The target is phosphoribosylglycinamide formyltransferase from Actinomycetes: MPHPVMFSEHDPGLADVRAIALAFPGAVEKISWGRPVFCAPKMFAVYGGSEKGEAKGVHVPYPHALLIKVDDSDRRALVQDRRYFFPAYLGPFGWLGLDLTATVVDWTEVRELLDASYRMVAPKKLLRQLDQRQSGSGPDMIRSETP

The starting binder is a nanobody, numbered sequentially along its chain: QVQLVESGGGLVQAGDSLRLSCAASGRIYDDYAFGWFRQALGKEREFVAVILELIGLEYYTDSVKGRFTISRDNAKNTVYLQMNSLKPEDTAVYYCARTDDLEGFLTQKASSWDYWGQGTQVTVSS

Predicted complex (target, then binder):
Amino acid sequence: MPHPVMFSEHDPGLADVRAIALAFPGAVEKISWGRPVFCAPKMFAVYGGSEKGEAKGVHVPYPHALLIKVDDSDRRALVQDRRYFFPAYLGPFGWLGLDLTATVVDWTEVRELLDASYRMVAPKKLLRQLDQRQSGSGPDMIRSETP
Amino acid sequence: QVQLVESGGGLVQAGDSLRLSCAASGRIYDDYAFGWFRQALGKEREFVAVILELIGLEYYTDSVKGRFTISRDNAKNTVYLQMNSLKPEDTAVYYCARTDDLEGFLTQKASSWDYWGQGTQVTVSS
Repeated sequence: MPHPVMFSEHDPGLADVRAIALAFPGAVEKISWGRPVFCAPKMFAVYGGSEKGEAKGVHVPYPHALLIKVDDSDRRALVQDRRYFFPAYLGPFGWLGLDLTATVVDWTEVRELLDASYRMVAPKKLLRQLDQRQSGSGPDMIRSETP
Repeated sequence: QVQLVESGGGLVQAGDSLRLSCAASGRIYDDYAFGWFRQALGKEREFVAVILELIGLEYYTDSVKGRFTISRDNAKNTVYLQMNSLKPEDTAVYYCARTDDLEGFLTQKASSWDYWGQGTQVTVSS
């Protein structure tokens, strides 16, 4: 059965997440579990999520969140920050959620989170492409087509 | 209608290897979770392994970790369970399962999974 749609196209932060996530080499967006997911080819980000509540069977919705994969040391540090939550279903497998409506979003931080998540999942070929972009460039290196 | 058909079971000796196959009736998308469960005589059906390709997840129950490997072949619409270093306590009917919902694969409970095969018997003699 198709999953119900869990987002709207003008949801807070979605356009900015898309702009950042889709700039990574080989990145594509698709809809999985009713949500925008970003893949290269494995998933490195999800827009929207939830957290298990304290009461059994209760979930706290975070419809305007970014879910990203983090390593264990980063996760332990970040779970102390109230902007982050432990997402239902994905949390046990190394994912964290950042609520994009809790405070003013630091988009430099979001870019860093997405880069780190991408690097945990992307194949070596795509990582080499990303490294070349970052090691040799700022914006003035992008797509110089003039001889 | 979704159909899952297991094969590859049989009688083997302790220490042997065996590969189970689970053929799906349709395309196997990368956001479907596929799992293996097993049921020994007189016991409840228990979780063995899960694969969710979209997130690169392979997860195993502790008693099989390091000995069993779940994998899939998208061209053949088939999921596999490679079982090495088999022990008598691995004797069970092995079931392939699928869920399209994240909730199903995360609970390791059989009741959370949507589609099931009919099972294949694995017997490991000492």

All structures and binding effects described here come from computation, not from measurement.

The first mutant carries E53Q in the binder's CDR2, where the glutamate only grazes target K42. With the starting design as the parent for comparison, predicted affinity decreases. The glutamine stays at the edge of K42, and binder I55 gains contact with target L90. Losing a negative charge near a lysine may cost some attraction, even without close contact.

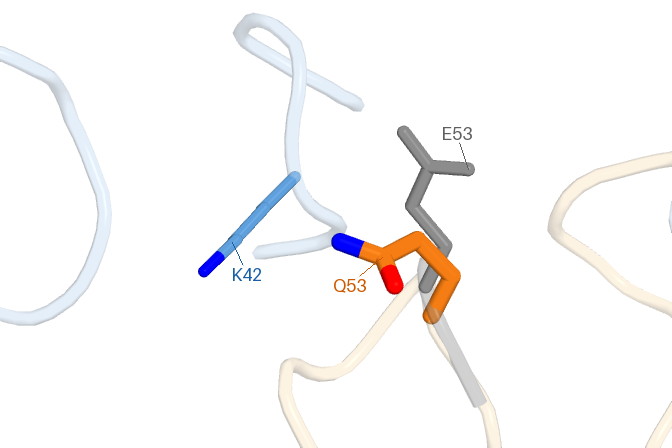
E53Q beside target K42, with the old side chain in gray, the new one in orange and the target in blue. Only one of the repeated predictions is pictured each time, with dashes for its possible hydrogen bonds; the text counts only contacts that most of the models share.

Next, D31E in CDR1 is paired with L102F in CDR3. Binder D31 hydrogen-bonds to target S32, makes a backbone hydrogen bond with W33 and packs against both, while binder L102 also rests on W33. Per the model, the pair probably impairs recognition. The pose shifts: F102 reaches target Y89 and L90 as well, but E31 loses both hydrogen bonds and binder L52 leaves W33. The longer acid may misplace its carboxylate, though neither replacement is isolated.

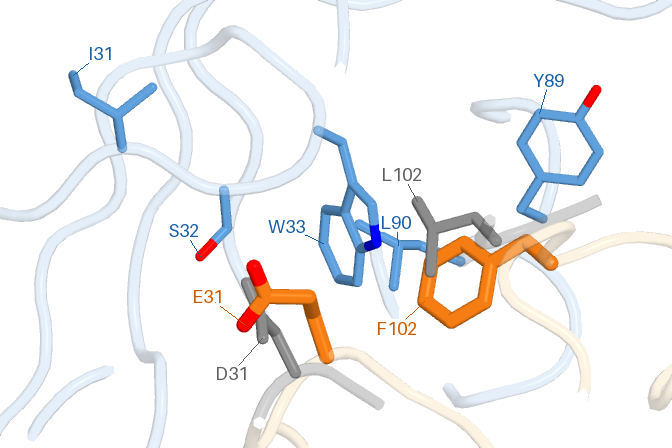
D31E and L102F with target S32, W33, Y89 and L90.

L54E replaces a CDR2 leucine that lies against target K30, W33 and M43 and shares a main-chain hydrogen bond with M43. In this binder, the replacement sharply reduces predicted binding. No reliable pose emerges, plausibly because a carboxylate is costly to strip of water between a tryptophan and a methionine.

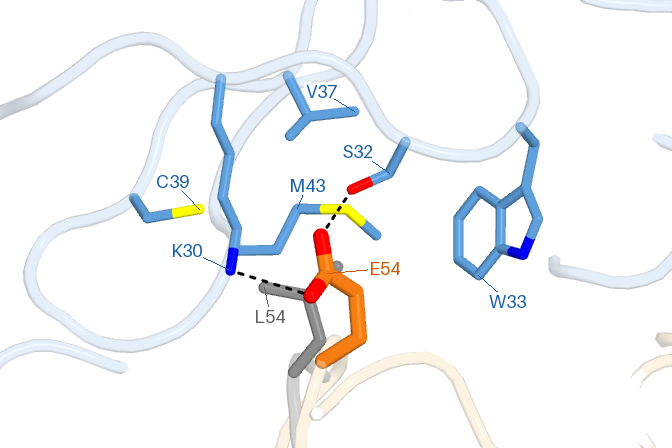
L54E among target K30, W33, V37 and M43.

L106G removes a CDR3 side chain that touches target Y89 and F93. The computed effect on binding, judged against the parent, is an improvement. Glycine only skims that surface, but binder F105 now meets target Y89, and binder I55 meets target W95. Less bulk or a freer backbone may let these residues settle better. This mutant becomes the parent.

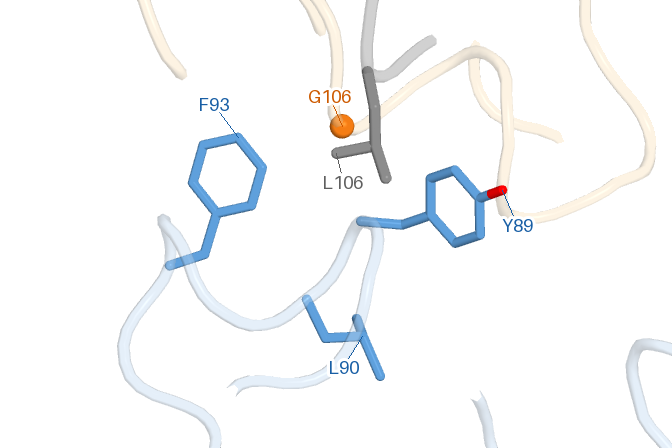
L106G near target Y89, L90 and F93.

L57F enlarges a CDR2 residue that leans on target F93. By the model's reckoning, this mutant is a much weaker binder than the parent. The new ring still touches F93, and binder E53 gains a salt bridge to target K42, but binder I55, Y59 and F105 lose target W95, F93 and Y89, respectively. The rigid ring seems to hold its place at the expense of the surrounding packing.

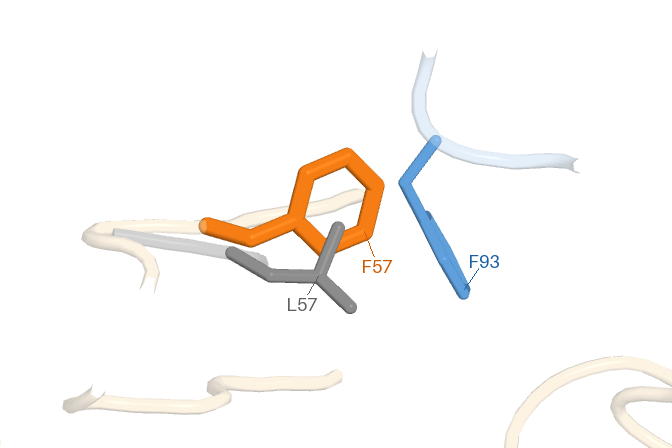
L57F beside target F93.

I55G strips away the CDR2 side chain that sits against target M43 and W95. Predicted affinity falls steeply relative to the parent, and the binder cannot be placed with confidence. Glycine probably sacrifices hydrophobic contact and may also loosen the loop that holds L54.

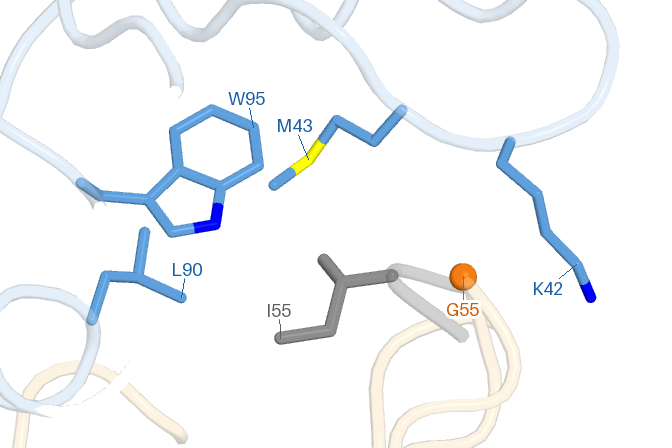
I55G laid onto the parent's pose, with target K42, M43, L90 and W95.

L54R and E103I come together. In the parent, L54 contacts target W33 and M43, while E103 in CDR3 contacts target H59 and Y89. Per the model, the pair probably impairs recognition severely. There is no dependable pose to inspect, and this mutant alone cannot separate the charge added at one site from the charge removed at the other.

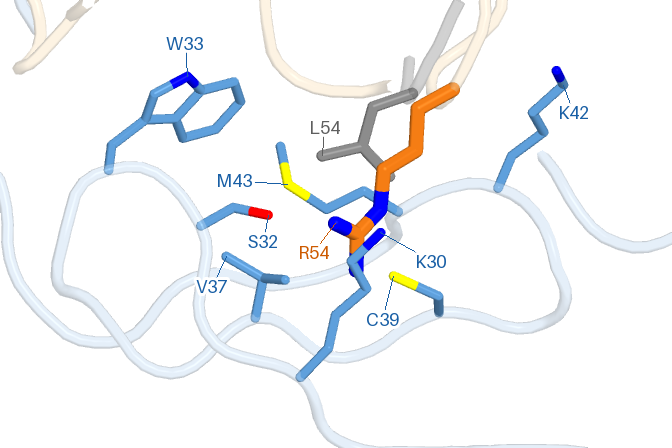
L54R from the double mutant, with target K30, W33, K42 and M43.

L54R is then made alone, replacing the same leucine against target W33 and M43. In this binder, it greatly reduces predicted binding. Again no convincing pose appears, so arginine suffices for a large loss without E103I. As glutamate fares similarly, the site appears to reject charge of either sign.

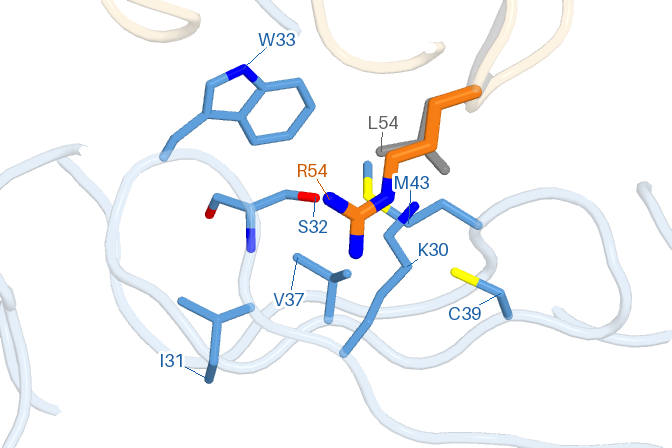
L54R alone, with target K30, W33, V37 and M43.

The next mutant combines L52F and F105H. Binder L52 in CDR2 touches target W33, and binder F105 lies across target Y89, L90 and F93. The modelled effect on binding is a reduction. F52 keeps W33 and adds Y89, whereas H105 leaves its patch and merely brushes target K52 and G57. Other contacts rearrange, with binder I55 trading target W95 for L90. The more polar histidine may suit that hydrophobic patch poorly, but the larger F52 could also contribute.

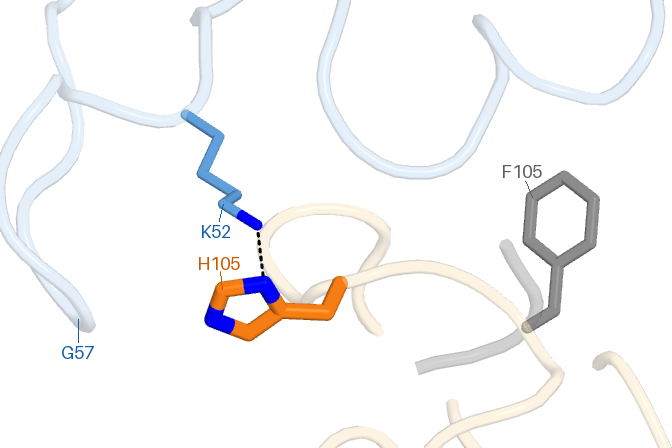
F105H near target K52 and G57, with the parent laid onto the mutant's pose.

L102Y puts a phenol in place of the CDR3 leucine that contacts target W33 and Y89. By the model's reckoning, this mutant binds more weakly than the parent. Tyrosine touches the same residues, so the contacts do not explain the loss.

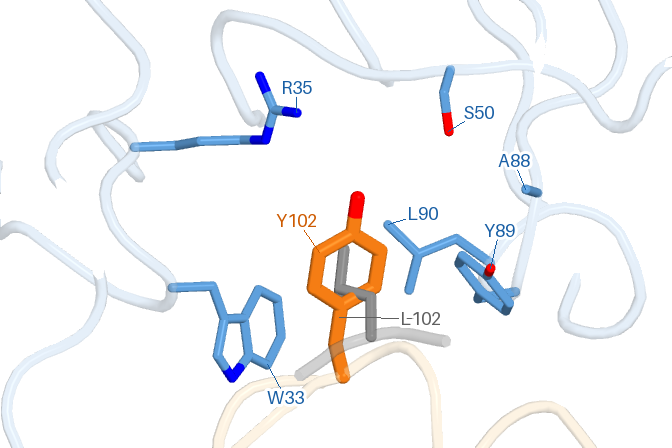
L102Y with target W33, R35, Y89 and L90.

I55V is combined with L102F. Binder I55 rests on target M43 and W95, and binder L102 on target W33 and Y89. Predicted affinity, with the parent as reference, increases. V55 now touches target L90, and F102 lies against target Y89 and F93. Binder E53 gains a salt bridge to target K42, binder D100 gains a backbone hydrogen bond with target W33, and binder F105 exchanges target Y89 for P92. A smaller branched residue in one loop and an aromatic ring in the other may seat the interface better, though neither earns the credit alone. Both join L106G in the new parent.

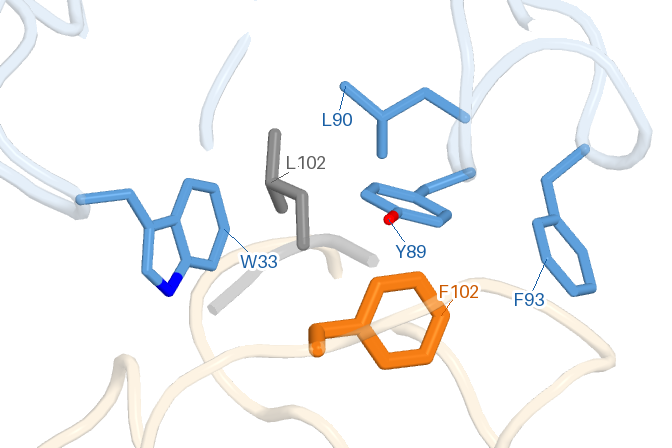
L102F with target W33, Y89, L90 and F93.

L57F returns, now with F105L. Both original residues touch target F93, and F105 also touches target P92. Per the model, recognition probably suffers greatly. F57 stays on F93, but L105 finds no lasting contact, binder D100 loses its hydrogen bond, and binder F102 leaves target Y89. The earlier single mutant makes L57F a suspect, although removing the ring at 105 may add to the cost.

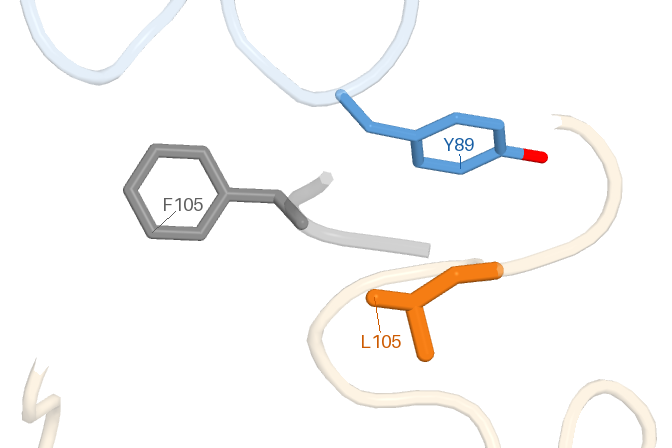
F105L near target Y89, with the parent laid onto the mutant's pose.

L54V shortens the binder leucine lying against target W33 and M43 while keeping it hydrophobic. In this binder, the replacement strongly reduces computed binding. Valine retains W33 and the main-chain bond to M43 but no longer packs against the methionine, and binder D100 loses its hydrogen bond. Hydrophobicity alone seems insufficient: the site apparently needs leucine's reach and shape.

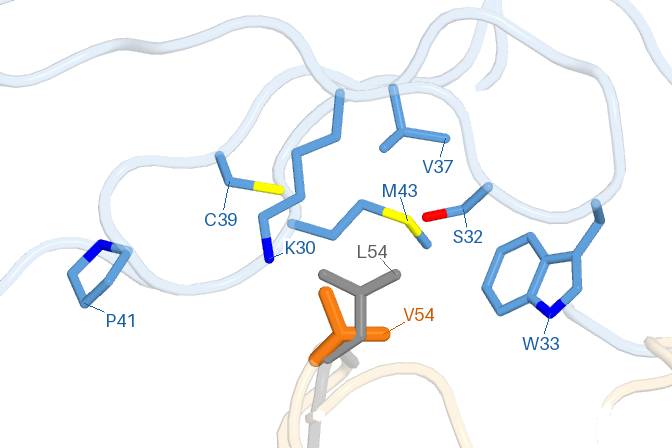
L54V with target W33, V37, P41 and M43.

Y32R accompanies F102W. Binder Y32 in CDR1 has no persistent target contact, while F102 sits against target Y89 and F93. The predicted effect on binding, judged against the parent, is a reduction. R32 likewise finds no steady partner, W102 contacts target W33 and L90 instead, and binder D100 loses its hydrogen bond. The indole may be too large for phenylalanine's place, though an indirect effect of the arginine remains possible.

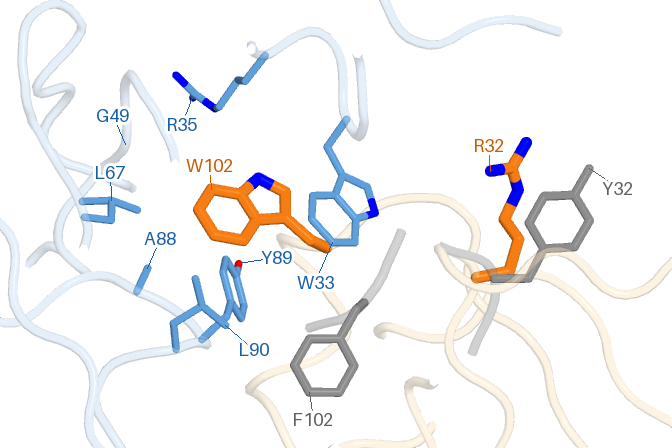
F102W and Y32R with target W33, R35, Y89 and L90.

D30Q is paired with L54T. Binder D30 in CDR1 only grazes target K30 in this parent, and L54 holds its place against target W33 and M43. By the model's reckoning, this mutant is a far weaker binder. It has no trustworthy pose. Threonine is short like valine and more polar, which points to position 54, although D30Q is not tested separately.

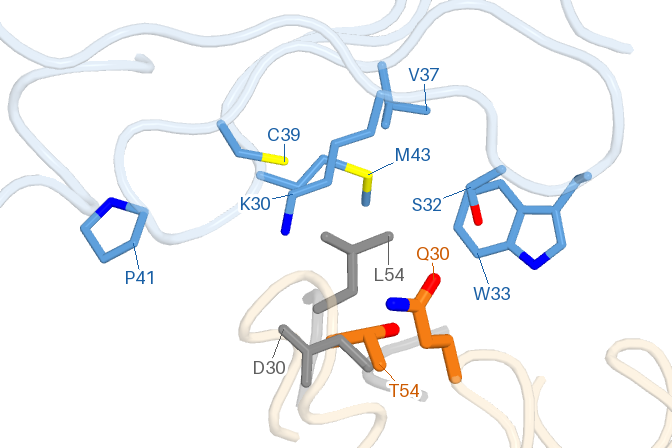
L54T and D30Q with target K30, S32, W33 and M43.

D30V and L54Y replace the same binder residues, the aspartate near target K30 and the leucine against target W33 and M43. Predicted affinity drops far below the parent's. The binding geometry is again uncertain. Tyrosine may be too bulky for the leucine's site, but a contribution from D30V cannot be excluded.

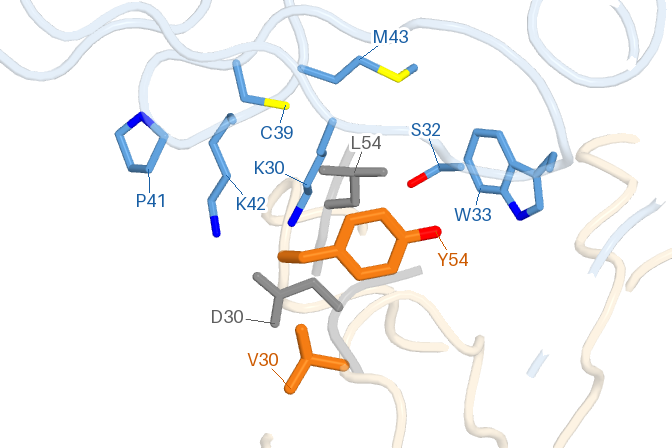
L54Y and D30V laid onto the parent's pose, with target K30, W33, K42 and M43.

The best design overall carries I55V, L102F and L106G. Its interface is modelled with confidence, and it is predicted to bind far better than the starting nanobody.

Its sequence is: QVQLVESGGGLVQAGDSLRLSCAASGRIYDDYAFGWFRQALGKEREFVAVILELVGLEYYTDSVKGRFTISRDNAKNTVYLQMNSLKPEDTAVYYCARTDDFEGFGTQKASSWDYWGQGTQVTVSS

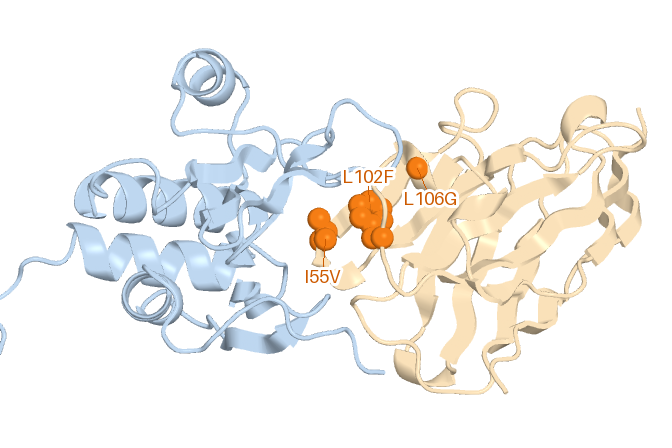
The final complex, with the target in pale blue, the binder in pale orange and the side chains changed by I55V, L102F and L106G as orange spheres.

The predictions favor a binder that covers two largely hydrophobic patches on this target, one around W33 and M43 and the other spanning Y89 to F93. At the first, binder position 54 calls for leucine, which packs against both residues while its backbone bonds to M43. Binder L52 adds packing on W33. Around them, binder D31 and D100 supply hydrogen bonds in the target's S32 and W33 region, and the acidic E53 pairs with target K42.

At the second patch, the favored binder has a compact hydrophobic residue at 55, leucine at 57, tyrosine at 59, phenylalanine at 105 and glycine at 106, with E103 resting on target Y89. Phenylalanine at 102 is favored in company with valine at 55. The predictions argue against charged or shorter side chains at 54, glycine at 55, phenylalanine at 57, glutamine at 53 and tyrosine at 102. Evidence against tyrosine at 54, tryptophan at 102 and replacements of D31 or F105 comes only from double mutants. Overall, the predictions reward fit more than bulk: a side chain that touches the target can still be worth removing if its neighbors then pack better.